Mutating a minibinder against a bacterial (2Fe-2S)-binding protein

The target is a bacterial (2Fe-2S)-binding protein, or possibly one domain of it: MPKIEAETANGTVAFEAPKGNKLVLAIEDAGIDILHRCGGNARCTTCRVEILAGDPGEMGELERDRLAMESELADNVRLSCQIHINDDLKVRVINQASVRGMDAGPRPLED

The starting design is a helical minibinder of 74 residues: SIIEDLFYDFAREYKENGKESATKLDFIDDFWEYAEKYLRARGLEIEDYFDEIDRVKKEKSEEIDELLDEIRRR

Computed backbone of the complex, before any changes:
């Protein structure tokens, strides 16, 4: 079972997630308040994470186009709602509801 | 359009209340919350406005940059 290590504002959280699971949901289910304001539709970038280690898989056209619209993103940023976990990953959660002072948004749909 | 009206209303508030450290992504993330709350209060679904939101963000990209520069100069 893939092991995920997520750096958060409150420290590093390690958890396991089934292969094929949507990364944003695995992060939320681990108790991390990652933002997903558009509901996981790749129409915002609030669910963005940095990939620190591991292979998050290929970027789809929607994710690529959305990230290209933002000029200030680091090269290792991915949209966690567009990543399906394949193997171990280390990520940094960029946006947390408690840090931003807002509601995380509608829970993304499972695939 | 409703999203354009929301953009101008939100931008006006953001000029007064936005943090000097705010990035363009911060503005856009905050605008998402503002718009979703407004639409939900009127019984509307944010999903029906995704394309309009994208259009407004693209058309107003320079206005956002100017707004953030003004905040940083305060």
């Amino acid at each position: 079972m893939p092991k995920i290590e997520a750096e958060t504002a409150n420290g590093t959280v390690a958890f396991e997630a089934p292969k094929g699971n949507k990364l944003v949901l695995a992060i939320e289910d681990a108790g991390i308040d990652i933002l997903h304001r558009c509901g996981g539709n790749a129409r915002c970038t609030t669910c963005r994470v940095e990939i620190l280690a591991g292979d998050p898989g290929e970027m789809g056209e929607l994710e690529r186009d959305r990230l290209a619209m933002e000029s200030e993103l680091a090269d290792n940023v991915r949209l966690s709602c567009q990543i399906h976990i394949n193997d171990d990953l280390k990520v940094r959660v960029i946006n947390q509801a408690s840090v931003r002072g807002m509601d995380a948004g509608p829970r993304p749909l499972e695939d | 359009s409703i999203i354009e009206d929301l953009f101008y209303d939100f931008a006006r508030e953001y000029k007064e209340n936005g943090k000097e450290s705010a990035t363009k992504l911060d503005f856009i993330d905050d605008f998402w919350e503002y718009a979703e709350k407004y639409l939900r209060a009127r019984g509307l679904e944010i999903e029906d406005y995704f394309d309009e939101i994208d259009r407004v963000k693209k058309e107003k990209s320079e206005e956002i940059d100017e707004l953030l520069d003004e905040i940083r100069r305060r």

The site of interest on the target takes in R37, C38, R43, C44, T45, T46, E70, L73 and M102 in loops, R48 on a strand, and R66, L67, M69 and R100 in helices. Every structure and binding outcome here comes from a prediction model, not from an experiment.

Each variant is made from the working design, the best one so far, and compared with it. Mutations always refer to the binder. The model cannot place the starting design on the target with confidence, so its residues have no dependable contacts to describe.

1. What does D51S do, replacing an acid in the binder's third helix with a small, neutral side chain? Predicted binding is reduced. The placement stays uncertain, so contacts offer no explanation, though losing a negative charge could be costly near so many target arginines.

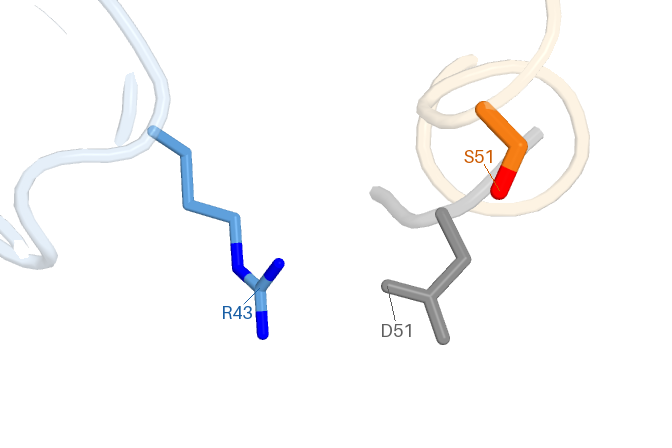
D51S beside target R43, with the old side chain in gray, the new one in orange and target residues in blue. Each close-up shows one of several predicted models, with close polar atoms joined by dashes; the discussion ignores those that don't recur across predictions.

2. How does the design respond to E33K, a charge reversal in its second helix? This variant scores below the starting design and also lacks a reliable position. A lysine may be a poorer partner than a glutamate for an arginine-rich surface.

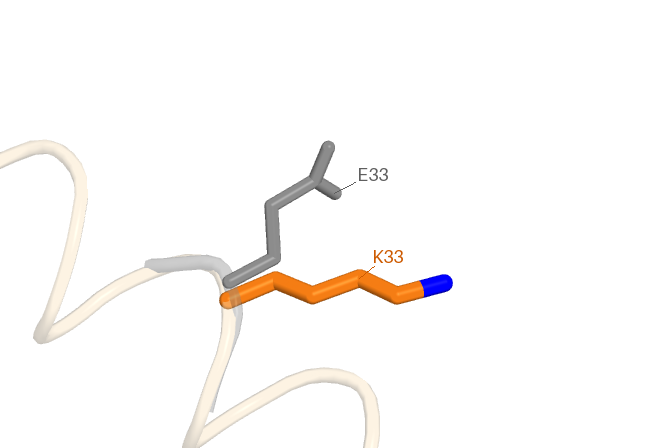
E33K, with the old binder overlaid on the new pose and no target residue near enough to draw.

3. What happens when W32I exchanges a bulky aromatic ring in the second helix for a smaller, branched hydrocarbon? The variant is less likely to bind, by the model. No firm interface appears, so all we learn is that a smaller hydrophobic residue is not in itself a remedy.

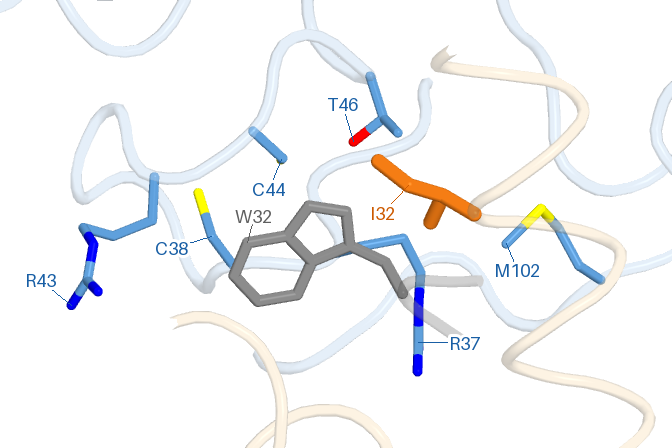
W32I among target R37, C38, R43, C44, T46 and M102.

4. Near the start of the second helix, L25R turns a hydrophobic side chain into a long, positive one. What follows? The mutation is predicted to impair binding. The binder remains unsettled, and either the added charge or the missing leucine could be responsible.

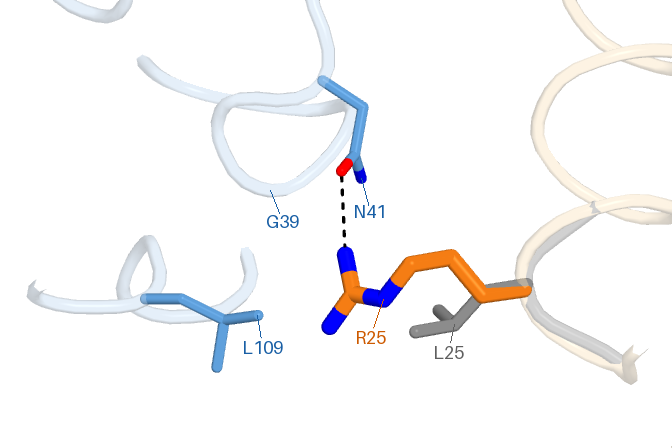
L25R near target G39, N41 and L109, with the old binder overlaid on the new pose.

5. And what of L25A, which trims the same leucine to a methyl group? Predicted binding is weaker, again without a trustworthy placement. Since alanine adds no charge, the two results together suggest that the leucine itself contributes something.

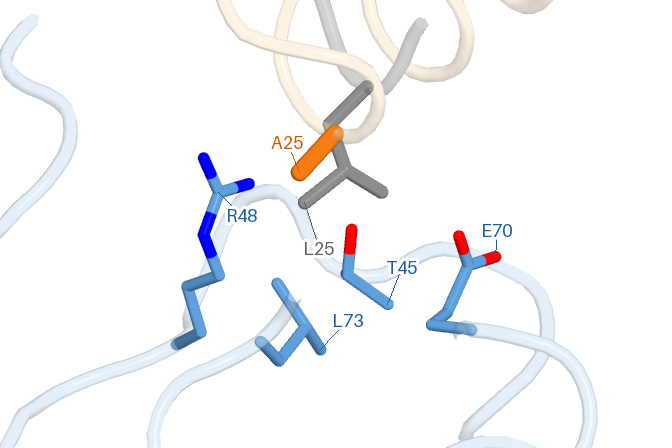
L25A with target T45, R48, E70 and L73.

6. How does F50S fare, swapping an aromatic ring in the third helix for a small hydroxyl side chain? Predicted binding is essentially unchanged, and the model is still unsure where the binder sits. The ring seems to add little at this stage, and the working design keeps F50.

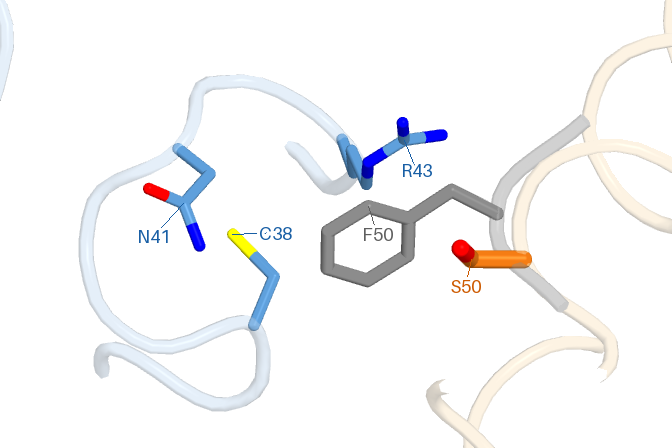
F50S with target C38, N41 and R43.

7. D29N keeps the shape of a second-helix aspartate but removes its charge. What is the effect? The variant scores below the starting design. There is no dependable interface to inspect, but so conservative a swap hints that the carboxylate matters.

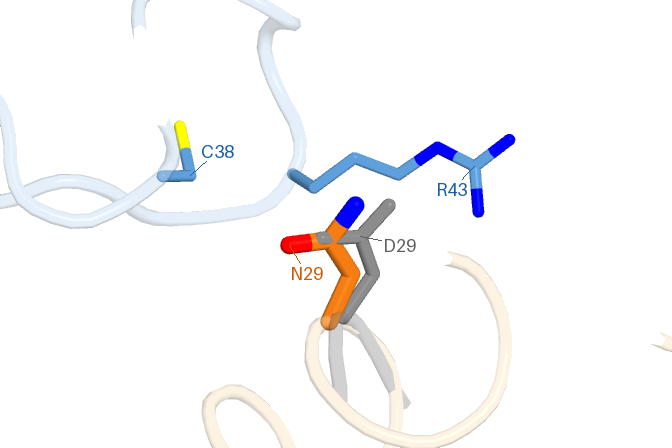
D29N near target C38 and R43, with the old binder overlaid on the new pose.

8. What comes of F50I, which keeps position 50 hydrophobic but makes it branched and aliphatic? Predicted binding is reduced. With the placement still unresolved, nothing explains why isoleucine costs something where serine does not.

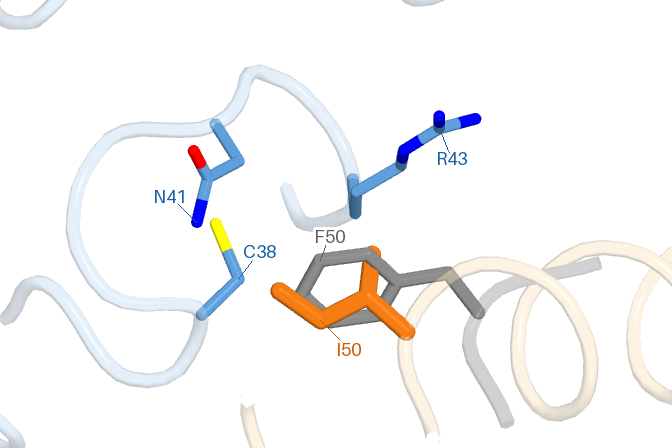
F50I with target C38, N41 and R43.

9. What if E36L replaces a second-helix glutamate with a hydrophobic residue? The model finds this variant less likely to bind and cannot position it reliably. Every acid removed so far has lowered the prediction, which would fit an attraction to the target's arginines.

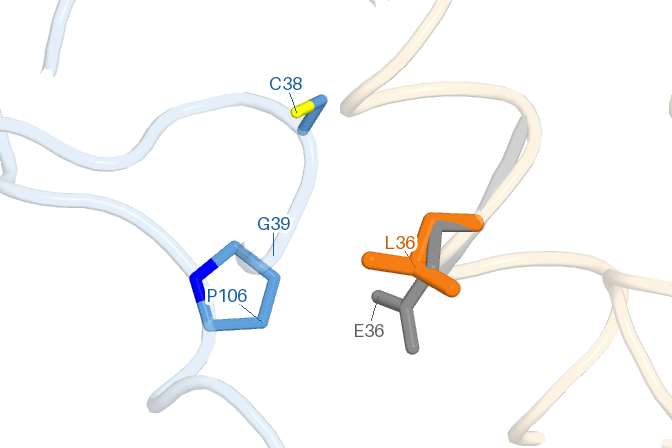
E36L near target C38, G39 and P106, with the old binder overlaid on the new pose.

10. How does W32Q compare, putting a flexible, neutral amide in place of the second-helix tryptophan? Predicted binding is improved, and W32Q enters the working design. The binder now takes a defined position, with Q32 lightly brushing target C38, R43 and C44. Tryptophan may have been too bulky for this loop, and since isoleucine did not help, glutamine's polarity or flexibility probably counts along with its size.

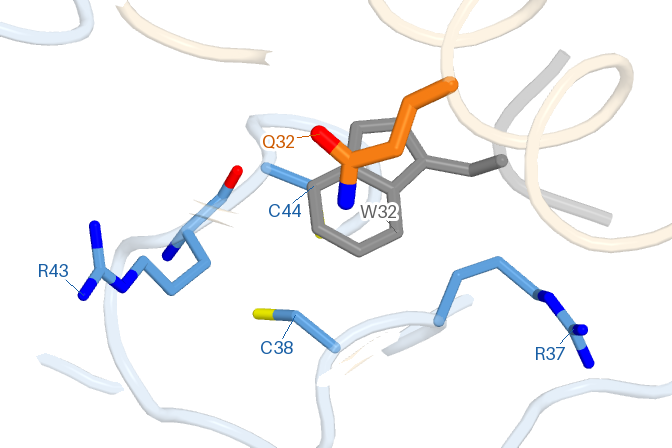
W32Q with target R37, C38, R43 and C44.

11. Binder L25 now rests against target T45, R48, E70 and L73, and its backbone hydrogen-bonds to E70. What does the isomeric swap L25I do? It is predicted to impair binding, and the defined placement is lost. Isoleucine is just as hydrophobic but branches nearer the backbone, so this patch appears to be sensitive to shape.

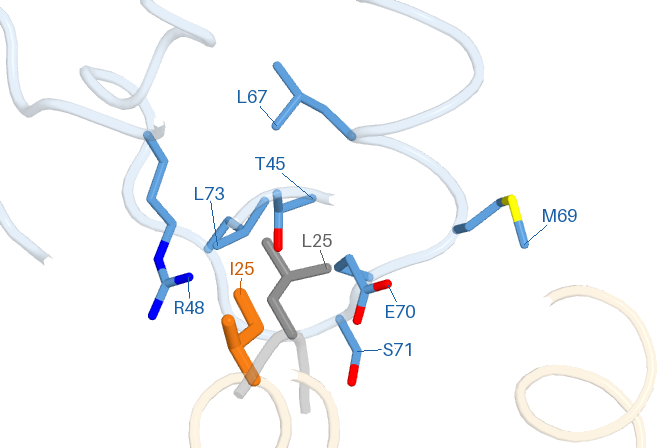
L25I among target T45, R48, L67, M69, E70, S71 and L73.

12. Binder Q32 makes only light contact with target C38, R43 and C44. What is the result of Q32K, which puts a positive charge there? Predicted binding is much weaker, and the model no longer settles on a position. Repulsion from target R43 is a plausible cause. Of the residues tried here, only the neutral, polar one suits the loop.

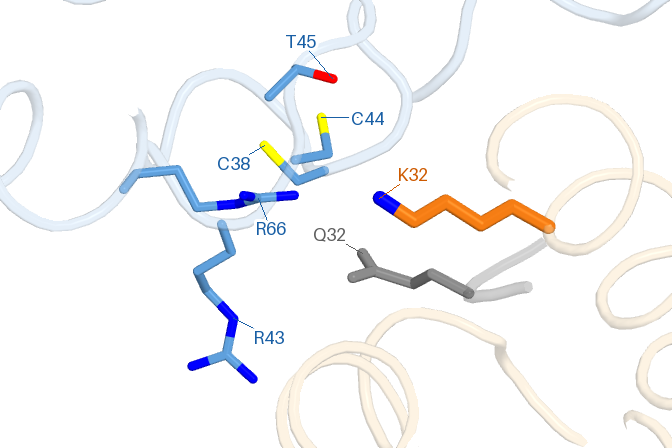
Q32K with target C38, R43, C44, T45 and R66.

13. Binder T23, in the loop just before the second helix, grazes target R48 and E70. What happens when T23S removes its methyl group? The variant scores above the working design and replaces it, now carrying T23S/W32Q. S23 grazes the same residues, so the contacts do not explain the gain. Serine often caps the start of a helix well and may let this end sit more comfortably, but that is conjecture.

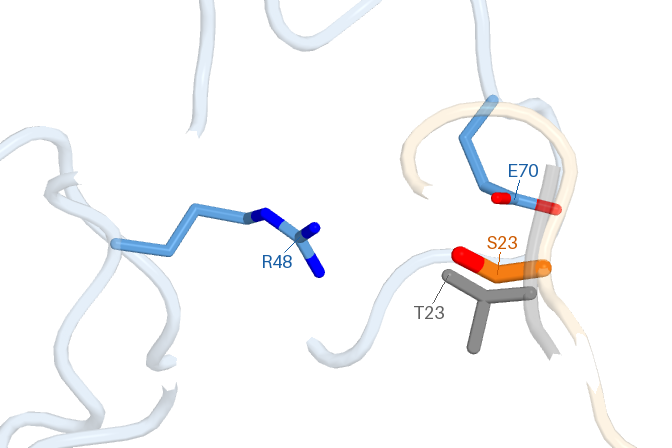
T23S beside target R48 and E70.

14. Binder F50 lies against target C38 and R43. What does the larger ring of F50W change? Predicted binding stays about level, and F50 is retained. Tryptophan leans on the same target residues, so its extra surface apparently finds nothing more to grip.

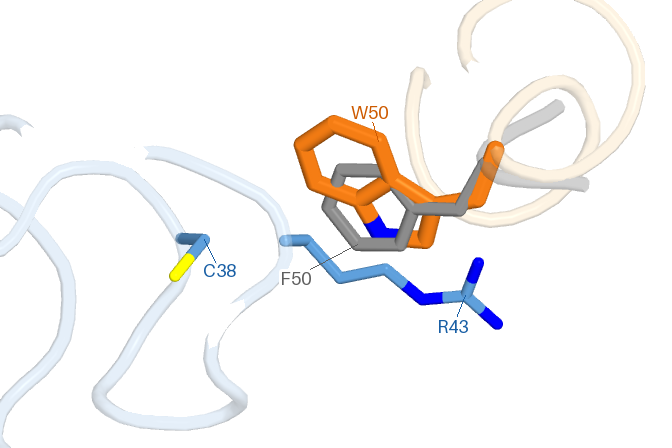
F50W against target C38 and R43.

15. In the second helix, binder D30 forms a salt bridge with target R100. How does D30S fare? The variant is far less likely to bind, by the model, and loses its defined placement. Serine is short and uncharged and cannot replace the ion pair, which suggests that this bridge helps anchor the whole binder.

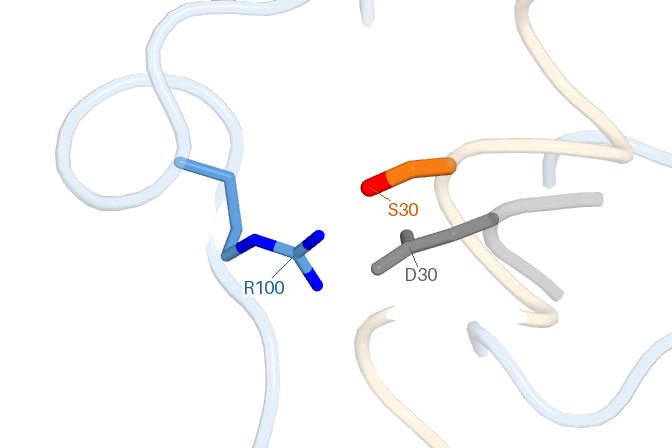
D30S with target R100.

16. What if F50V puts a small, branched residue where the phenyl ring meets target C38 and R43? Predicted binding hardly moves, and the working design stays as it is. V50 still touches R43 but no longer C38, and the interface rearranges. Binder D26 gains a salt bridge to target R100, binder K58 settles against target M69, and binder K57 comes close to the like-charged target R66. Meanwhile binder E36 and D51 lose their bridges to target R37 and R43, and binder K24 loses its backbone hydrogen bond to target E70. The gains and losses may roughly cancel.

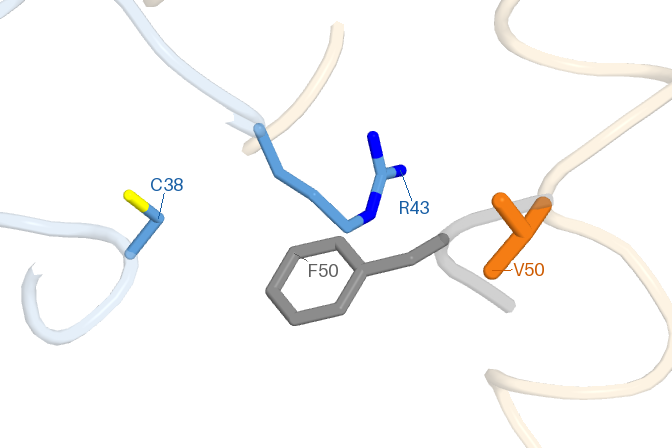
F50V with target C38 and R43.

17. In the working design, binder L25 nestles against target R48, E70 and L73, with its backbone bonded to E70. What does enlarging it with L25W do? Predicted binding is reduced, and the placement becomes uncertain. The ring may be too large for the patch. With arginine, alanine and isoleucine also scoring lower, leucine's particular size and shape seem to matter.

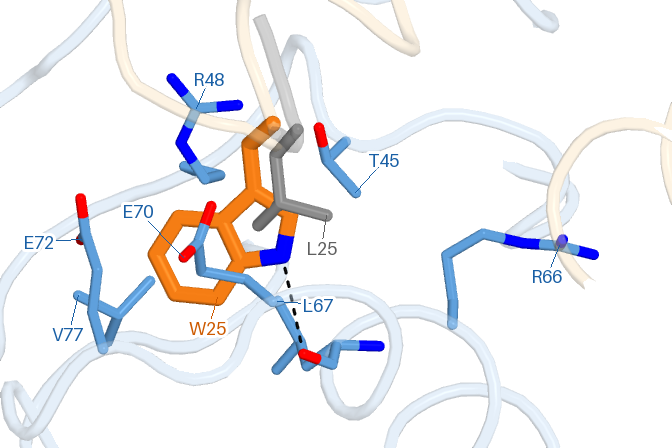
L25W among target T45, R48, R66, L67, E70, E72 and V77.

18. Binder K57, in the third helix, hydrogen-bonds to the backbone of target R43 and lies along target M69. What happens when K57A cuts it back to a methyl group? Predicted binding is far stronger, and the working design becomes T23S/W32Q/K57A. A57 only skims M69, but binder L25 now presses against that methionine and binder Q32 sits snugly on target C44. Binder K24 gives up both its contact with M69 and its hydrogen bond to that residue's backbone. A likely reading is that removing a long, positive side chain near target R43 and R66 eases crowding or repulsion and lets the second helix seat better, outweighing the lost bonds.

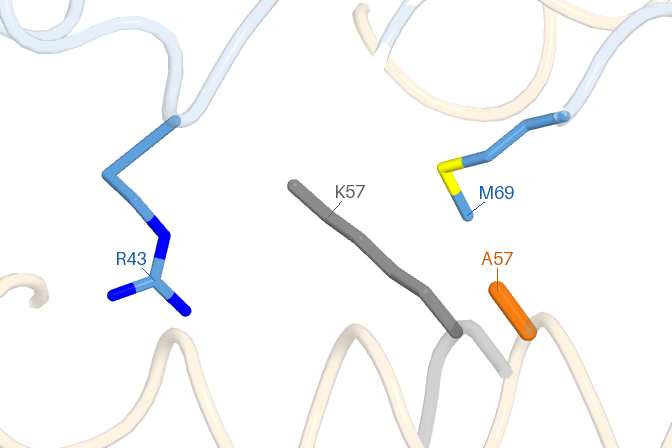
K57A with target R43 and M69.

19. Binder E62, farther along the third helix, has no lasting contact with the target. What is the effect of E62G? Predicted binding is about the same, so E62 stays. Glycine makes no lasting contact either. This acid probably lies too far from the interface for its charge to matter, and glycine's tendency to loosen helices has no evident cost here.

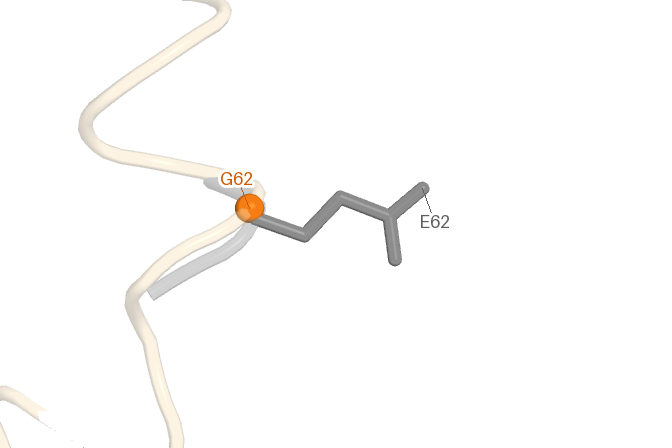
E62G, with no target residue near enough to draw.

The best design overall is T23S/W32Q/K57A, which scores far above the starting design and has a confidently predicted interface: SIIEDLFYDFAREYKENGKESASKLDFIDDFQEYAEKYLRARGLEIEDYFDEIDRVAKEKSEEIDELLDEIRRR

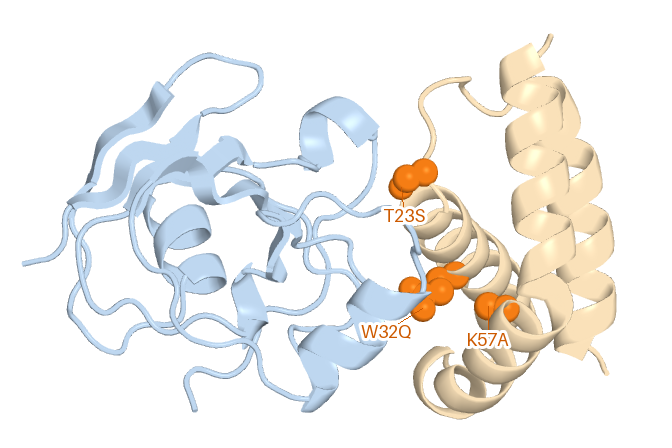
The final complex, with the target in pale blue, the binder in pale orange and the side chains that differ from the start as orange spheres.

Against this target, the predictions favor a binder that meets the arginines with acids. In the final model, binder D26 and D29 pair with target R48, D30 with R100, E33 and E36 with R37, D51 with R43, and D54 with R43 and R66. Binder D29 also hydrogen-bonds to target T45 and T46, and binder E33 lies against target M102. The evidence is clearest for D30. Mutations at 29, 33, 36 and 51 lowered predicted binding before there was a reliable placement, and D26 and D54 are untested.

The main hydrophobic contact calls for leucine at binder position 25, which fits among target T45, R48, M69, E70 and L73. Binder I28 adds to the contact with M69, and the backbones of binder K24 and L25 hydrogen-bond to target E70. At position 32 the model prefers glutamine, which rests on target C44 and hydrogen-bonds to the backbone of R43. It also prefers alanine to lysine at 57 and serine to threonine at 23. Position 50 is more forgiving despite touching the target, with only isoleucine scoring lower, and 62 appears to matter little.

The predictions argue against removing interface acids, placing lysine at 32, 33 or 57, putting large hydrophobic side chains at 32, and changing the size or branching of L25.